The target is a bacterial ethanolamine utilization protein.

Target sequence: MKKIMLIGRTSCGKTTLTQKLMNEEVKYKKTQAVSYKSRIIDTPGEYVENKIYYKSLLVLSADAKIIILVQSAIDGATLFPPKFSTMFPKKEVIGLVTKIDLEGADIERSKRFLLEAGATEVFTIGLNDKKGLEAIKKRLVMNES

Starting binder sequence: SEEARQARLRREARRLQREMDRILDRLERDLQNREDKRELIRVAREIIKVWQEMGDKKYDRYIRIARQLADILEEQLQ

Structure prediction before any mutation:
Amino acid sequence: MKKIMLIGRTSCGKTTLTQKLMNEEVKYKKTQAVSYKSRIIDTPGEYVENKIYYKSLLVLSADAKIIILVQSAIDGATLFPPKFSTMFPKKEVIGLVTKIDLEGADIERSKRFLLEAGATEVFTIGLNDKKGLEAIKKRLVMNES
Amino acid sequence: SEEARQARLRREARRLQREMDRILDRLERDLQNREDKRELIRVAREIIKVWQEMGDKKYDRYIRIARQLADILEEQLQ
């Protein structure tokens, strides 16, 4: 059973993505365990700068197998320090660059932020990006063999 | 005085934050410990009340985070 936790700023598109992913996760994995919502954590710098809230991310992730670090392509700064993924041992940490369709988007900068944070793969998605959403769904739903 | 009241509330918030830190240290070693999760919920709700009594908007974000923490932990315990 795959449960996912999204981490990123509230305005980076996590809510819309959560709704789309939750609909697919519920349809594919119809069990009580799948009734857990994807956790959207509004984690501005205070979570990573405050030791107590930083530790709480691990506790919040207890039931999640996949962590998605979300970075808006129009945001010139990153929420995630280098090697952020090390706080989630035994969990798969991937990256997602959102808002790639907007003016001022810098996809390569955003990918670098997520890779430096320790994401092992980085996906992209823009507005009405059906292909981008399908790639993410496929990664989250299908087991790797 | 209001100054004395605010100083008292700040001291209580710091005490509760230290208590949260100790509970989180235990949970890092045993993430599924149900008693520690219940205690963390209790402390989170207490610190929310303290921050609300302080009445300063700068704590609004921390209140939201603590509520989110408590809500998720309750779901994990069900």

All structures and binding outcomes here are computational predictions, and none has been measured.

## Round 1: positions 64 and 69

The substitutions R64→V and L69→F, both in the binder's third helix, are predicted to strengthen binding. L69 rests against target L60, and the larger phenylalanine keeps that contact while also reaching target S56. R64 only grazes target D42, and valine makes no lasting contact.

Elsewhere, binder Q32 gains a hydrogen bond to the backbone of target A62, while binder Q17, M20 and D21 lose touch with target I52. Fuller coverage of the nonpolar surface around target L60 may explain the gain, though the substitutions are not tested separately. Both are carried forward.

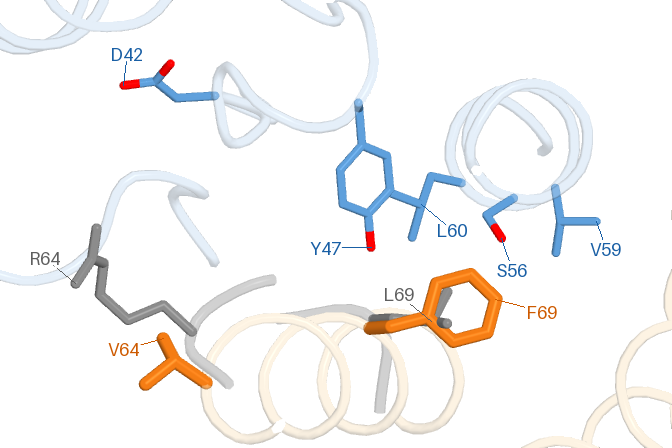
L69→F and R64→V near target D42, S56 and L60, with old side chains in gray, new ones in orange and target residues in blue. The close-ups each come from a single predicted structure, whose polar contacts are dashed; only those that persist from model to model count as bonds in the text.

## Round 2: positions 31 and 68

With L31→A and Q68→N, predicted affinity is much lower than for the best design so far. L31, in the loop after the binder's first helix, covers target L58, V59 and A62, whereas alanine just brushes A62. In the third helix, Q68 lies against target P44, but asparagine instead hydrogen-bonds to the backbone of target S35.

The whole binder shifts, and its Q32 and Q76 lose their hydrogen bonds to the target backbone. Shortening the leucine may remove a hydrophobic anchor, and the pair is dropped.

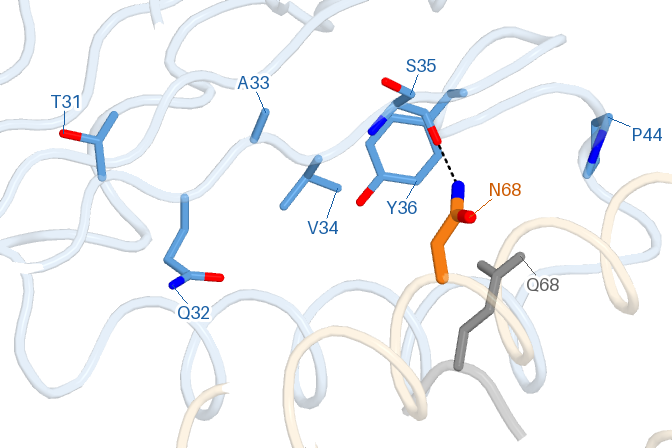
Q68→N with target P44 and the stretch from T31 to Y36.

## Round 3: positions 71 and 73

D71→R and L73→F, both in the third helix, rank far lower. Beforehand, D71 has no stable contact with the target and L73 only skims target V59. The variant cannot be placed on the target with confidence, so there are no new contacts to interpret. The bulkier ring or the charge reversal could be responsible, and neither is kept.

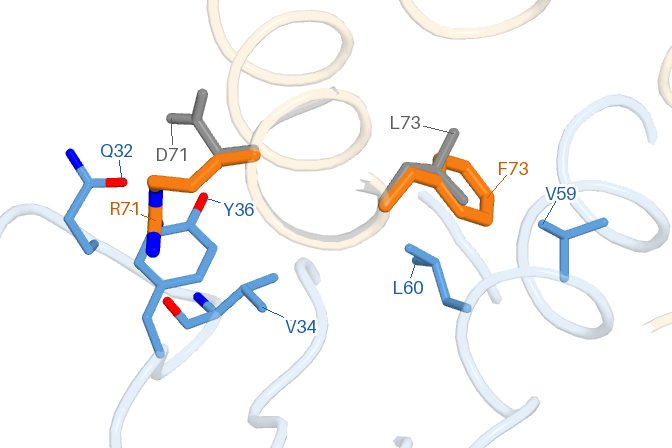
L73→F and D71→R, laid onto the earlier design's pose, near target Y36, V59 and L60.

## Round 4: positions 24 and 73

Predicted binding is much weaker with L24→V and L73→R. L24, in the first helix, sits against target K55 and V59, and L73 lies at the edge of V59. Again no reliable binding arrangement emerges.

Valine is shorter than leucine and less suited to a helix, while arginine could bring charge to a nonpolar surface. Both replacements of L73 accompany large setbacks, but each comes with another substitution, so the cause stays uncertain. The leucines remain.

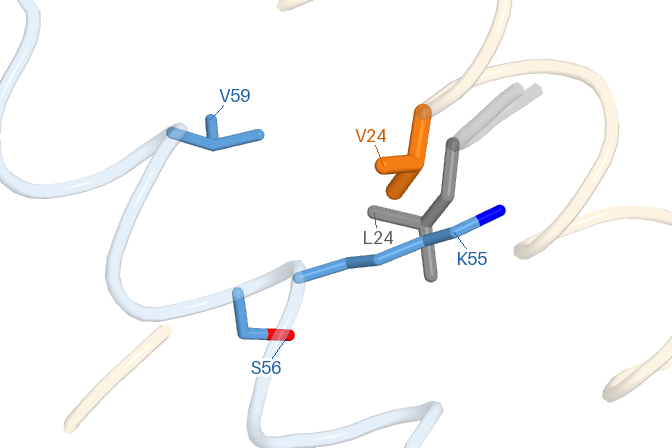
L24→V beside target K55, S56 and V59.

## Round 5: positions 72 and 75

The design carrying I72→V and E75→D ranks higher. Both shorten a side chain in the third helix. I72 touches target L60, and valine meets target I41 as well. E75 makes only glancing contact with target K3 and K37, whereas aspartate forms a salt bridge with K3 and lies against target S38.

Smaller side chains may let this end of the helix settle closer to the target. Both substitutions join the best design so far.

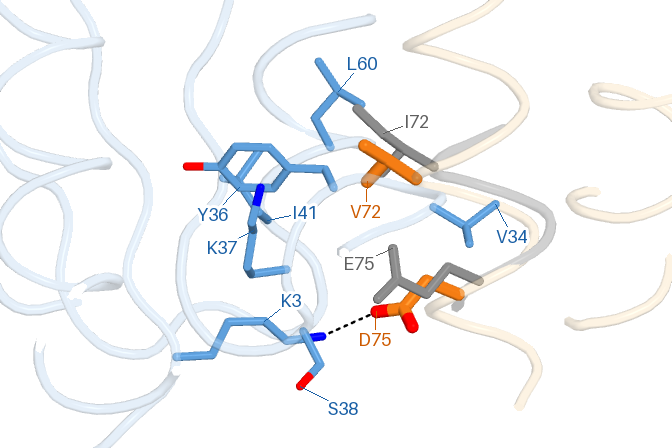
I72→V and E75→D with target K3, K37, S38, I41 and L60.

## Round 6: positions 65 and 68

Together, I65→L and Q68→F give higher predicted affinity. In the third helix, I65 contacts target P44, E46 and Y47. Leucine keeps these, adds target Y53 and forms a backbone hydrogen bond with Y47.

Q68 touches target P44 and hydrogen-bonds to the backbone of target D42. Phenylalanine gives up that bond but spreads across target D42, T43, P44, Y47 and L60, while neighboring binder F69 gains target V59. Aromatic rings stack well against proline and tyrosine, so the extra buried surface plausibly outweighs the lost bond. Both substitutions are retained.

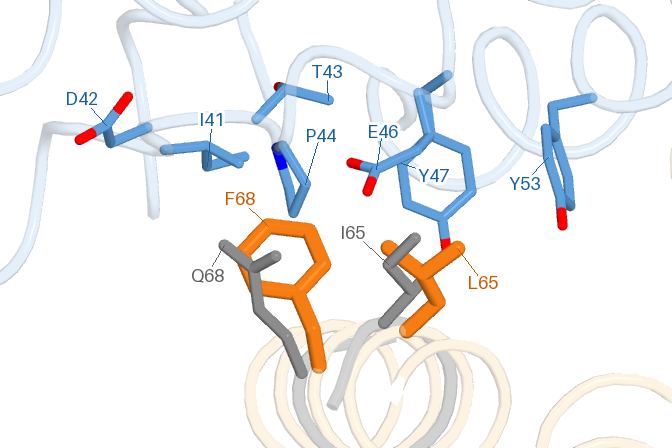
Q68→F and I65→L against target D42, T43, P44, E46, Y47 and Y53.

## Round 7: positions 28 and 68

E28→R and F68→M are predicted to weaken binding sharply. E28, in the first helix, lies along target K55, so arginine puts one positive charge near another. Binder L24 also loses K55, although binder D21 gains a salt bridge to it.

Methionine at 68 retains only target P44 from the broad patch the ring covered. It is hydrophobic, but probably too narrow and flexible to fill that space. Repulsion and lost packing may both contribute, and the pair is discarded.

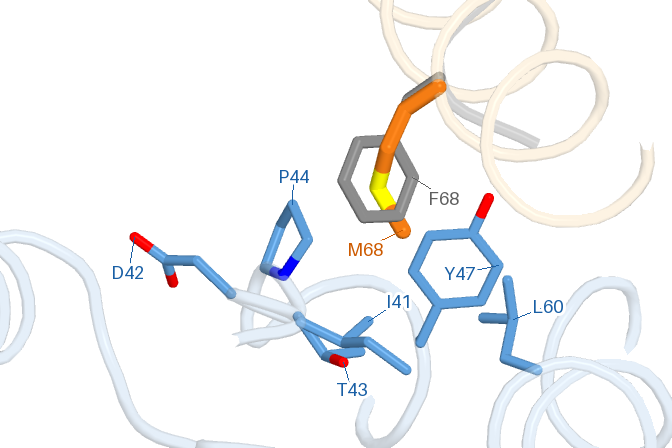
F68→M with target D42, T43, P44, Y47 and L60.

## Round 8: positions 44 and 51

Predicted affinity is essentially unchanged by A44→V and W51→Y. Both sit in the binder's second helix, and neither engages the target before or after. Binder E28 loses its contact with target K55 at no evident cost. These conservative changes away from the interface seem tolerated, but are not adopted.

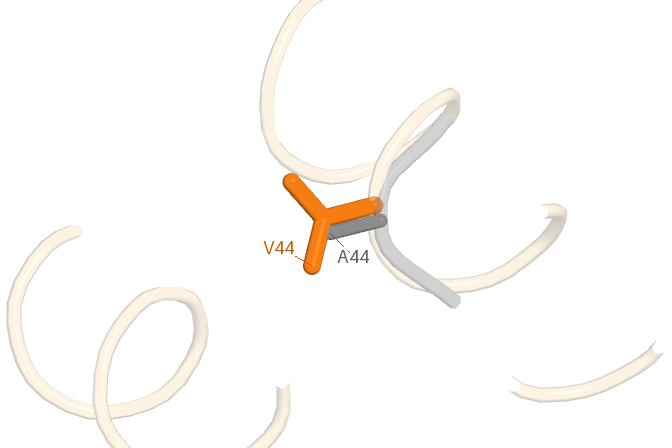
A44→V, with no target residue close enough to draw.

## Round 9: positions 31 and 69

With L31→R and F69→Y, the design ranks far lower. Arginine in the binder's loop still touches target L58 but loses V59, and binder E28 parts from target K55. Tyrosine at 69 meets the same target residues as phenylalanine: S56, V59 and L60.

Both substitutions bring polar groups toward a largely nonpolar patch, where shedding water is costly without a new hydrogen-bond partner. That could explain why such similar contacts fare so differently. L31 and F69 stay.

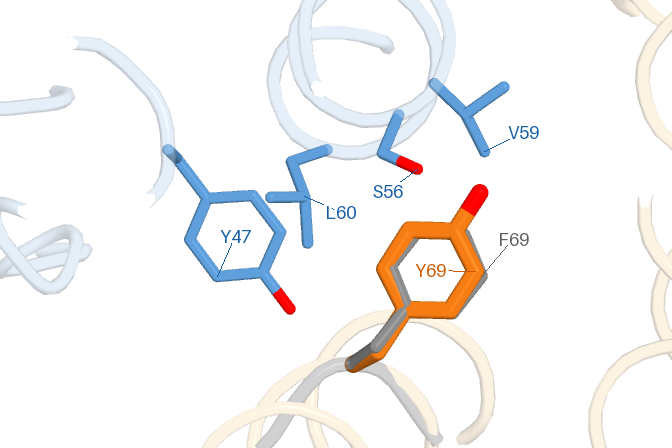
F69→Y with target Y47, S56, V59 and L60.

## Round 10: positions 1 and 62

S1→H and Y62→K leave predicted binding about level. Position 1, at the binder's amino terminus, makes no steady contact in either form. Y62, in the third helix, only grazes target Y53, and lysine lets go of it. That marginal contact appears to matter little, and the best design so far stands.

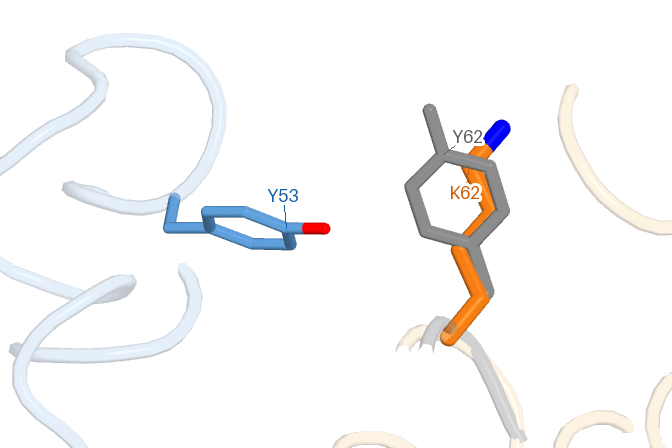
Y62→K near target Y53.

## Round 11: positions 69 and 76

Predicted affinity is far lower after F69→D and Q76→K. Aspartate trades the ring's packing against target S56, V59 and L60 for hydrogen bonds to target Y47 and S56. Near the end of the third helix, Q76 hydrogen-bonds to the backbone of target V59 and L60. Lysine keeps only the L60 bond, and both side chains touch target D63.

Binder L73 gains contact with target V59 and L60, but apparently this and the new hydrogen bonds cannot offset a charge in the hydrophobic patch and a lost backbone bond. Neither substitution is kept.

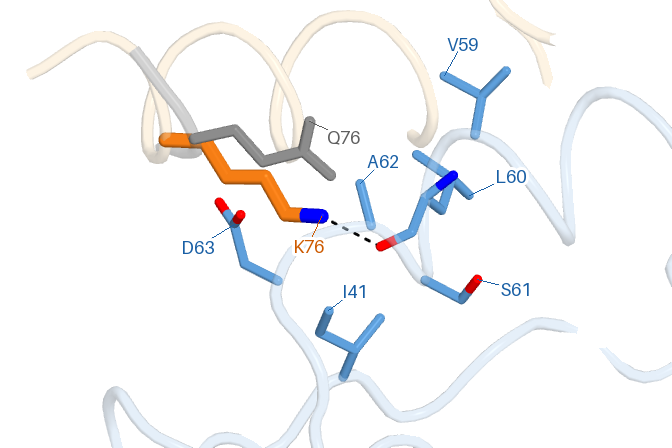
Q76→K beside target V59, L60, A62 and D63.

## Round 12: positions 25 and 65

The variant with D25→R and L65→M ranks about the same. D25, in the first helix, forms a salt bridge with target K55, while arginine simply lies against that lysine. Methionine at 65 keeps target E46, Y47 and Y53 and the backbone hydrogen bond, but loses P44. Binder F68 also loses target Y47.

Unless opposing effects cancel, the salt bridge is dispensable and position 65 accepts another hydrophobic side chain of similar size. The pair is not carried forward.

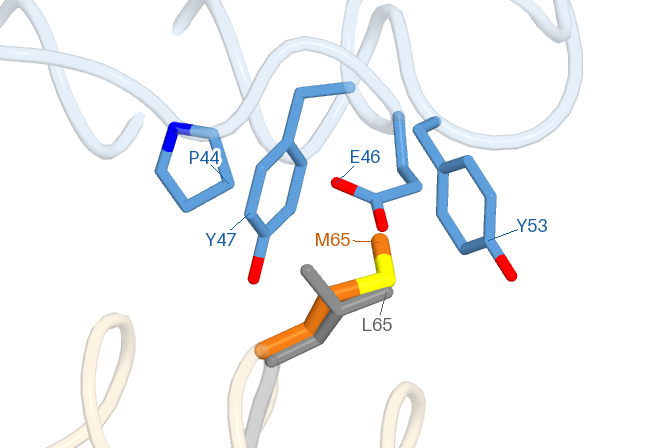
L65→M among target P44, E46, Y47 and Y53.

## Round 13: positions 28 and 62

E28→I and Y62→W make no clear difference to predicted affinity. Isoleucine keeps the contact with target K55 and adds L58, while binder L73 gains target V59. Tryptophan at 62 loses the faint contact with target Y53.

Position 28 evidently need not be acidic, and the added nonpolar contacts bring no net gain. The best design so far is unchanged.

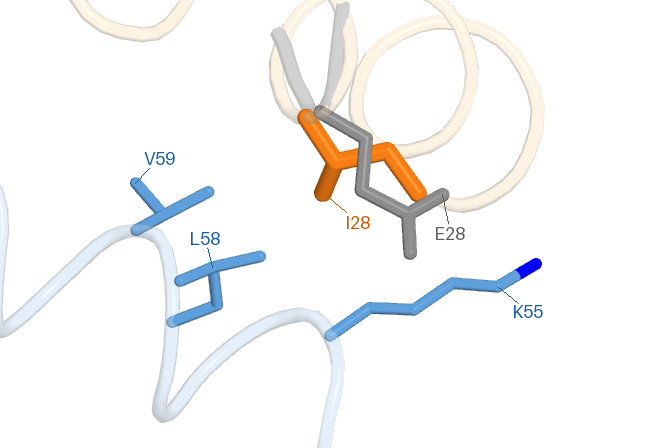
E28→I next to target K55, L58 and V59.

## Round 14: positions 31 and 61

Substituting L31→F and R61→S makes predicted binding much weaker. The ring at 31 touches target L58 and A62 but loses V59. R61, in the third helix, lies against target E46 and forms a salt bridge with it, and the short serine does neither. Binder Q76 also loses contact with target D63.

Every replacement of L31 so far loosens its hold on target V59, suggesting that leucine's shape matters, although the lost salt bridge could equally explain this result. Both substitutions are dropped.

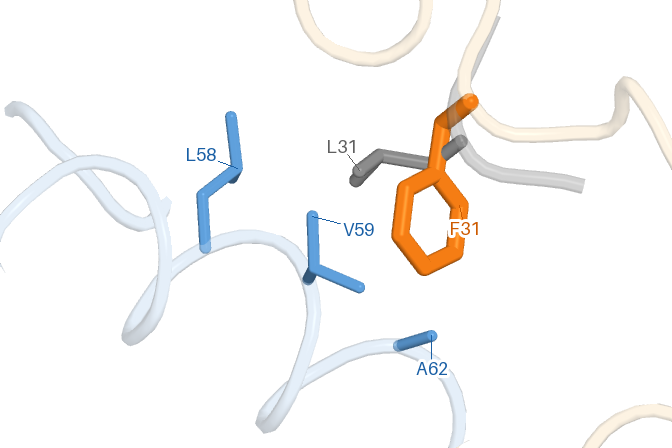
L31→F with target L58, V59 and A62.

## Round 15: positions 32 and 40

With Q32→Y and L40→W, predicted binding stays much the same. Tyrosine in the binder's loop preserves the hydrogen bond to the backbone of target A62 and also rests against that residue. L40, in the second helix, skims target V59, whereas tryptophan has no lasting contact. Binder F69 picks up target Y47.

These peripheral positions seem to have room for larger side chains without benefiting from them, so the pair is left out.

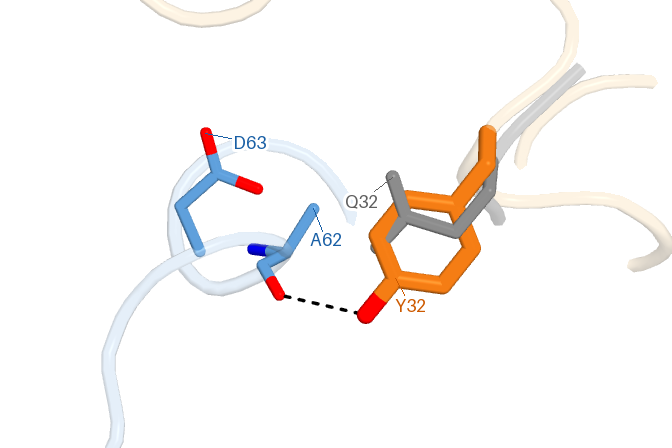
Q32→Y beside target A62 and D63.

## Round 16: positions 25 and 65

D25→N and L65→E are predicted to weaken binding. Asparagine turns the salt bridge with target K55 into a neutral hydrogen bond. Glutamate at 65 keeps the backbone bond to target Y47 and hydrogen-bonds to Y53, but loses the packing against P44 and both tyrosines. It also places a negative charge beside target E46.

Since round 12 tolerates losing the salt bridge, the glutamate is the likelier cause. Neither substitution is adopted.

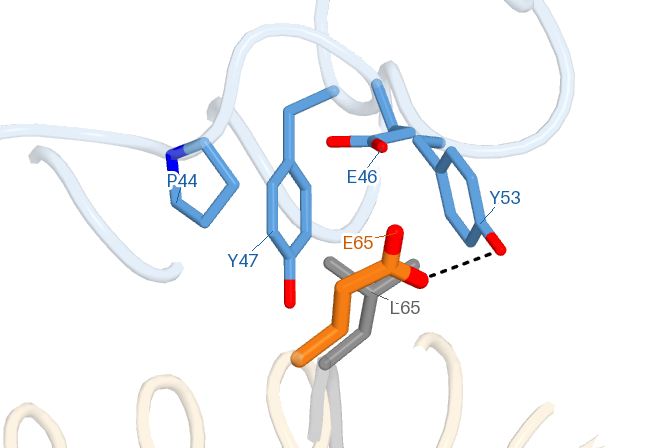
L65→E among target P44, E46, Y47 and Y53.

## Round 17: positions 68 and 75

The design with F68→E and D75→Q ranks lower. Glutamate barely reaches target P44, abandoning the rest of the surface that phenylalanine covers. In the best design so far, D75 no longer holds its salt bridge to target K3, and glutamine only brushes that lysine. Losing the ring is therefore the more plausible explanation, and the pair is set aside.

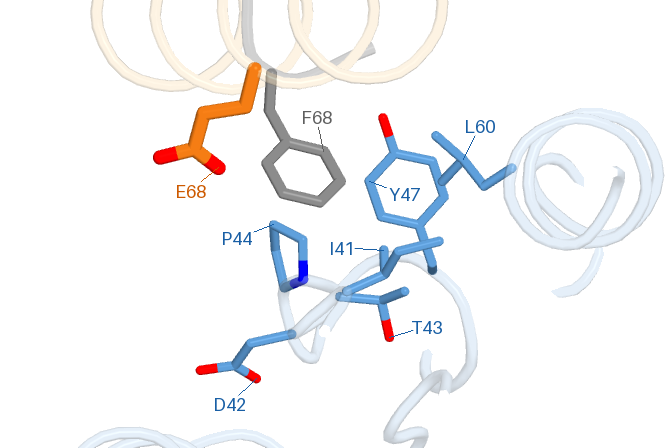
F68→E with target D42, T43, P44, Y47 and L60.

## What the predictions favor

The best design overall comes from round 6 and carries R64→V, I65→L, Q68→F, L69→F, I72→V and E75→D. It ranks far higher than the starting binder, and its interface is modelled with confidence.

Final binder sequence: SEEARQARLRREARRLQREMDRILDRLERDLQNREDKRELIRVAREIIKVWQEMGDKKYDRYIVLARFFADVLEDQLQ

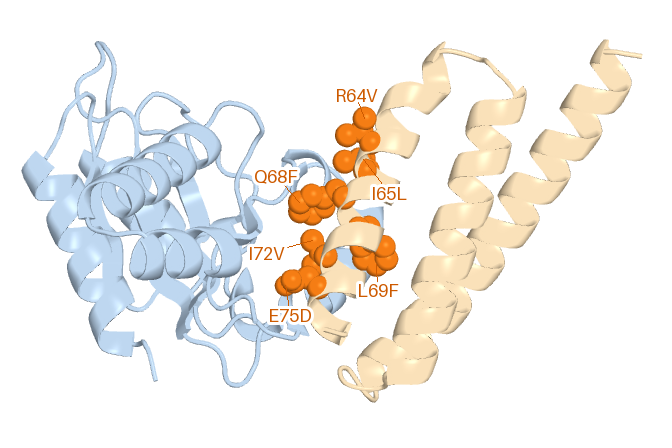
The final complex, with the target in pale blue, the binder in pale orange and side chains that differ from the start as orange spheres.

Because the substitutions come in pairs, preferences at single positions are inferences. The predictions favor a hydrophobic face on the binder's third helix: leucine or methionine at 65 against target Y47 and Y53, phenylalanine at 68 over target P44, Y47 and L60, phenylalanine at 69 against target S56, V59 and L60, and a compact valine at 72 by target I41 and L60. Binder L24, L27 and L31 complete the cover around target V59.

At the edges, the favored design pairs binder R61 with target E46 and uses Q32 and Q76 to hydrogen-bond to the target backbone. Binder positions 25, 32 and 62 appear more forgiving.

The predictions argue against charged or polar side chains at binder positions 31, 65, 68 and 69, even when they add hydrogen bonds. They also caution against shortening binder L24 or L31, enlarging L73, and placing arginine at 28 beside target K55.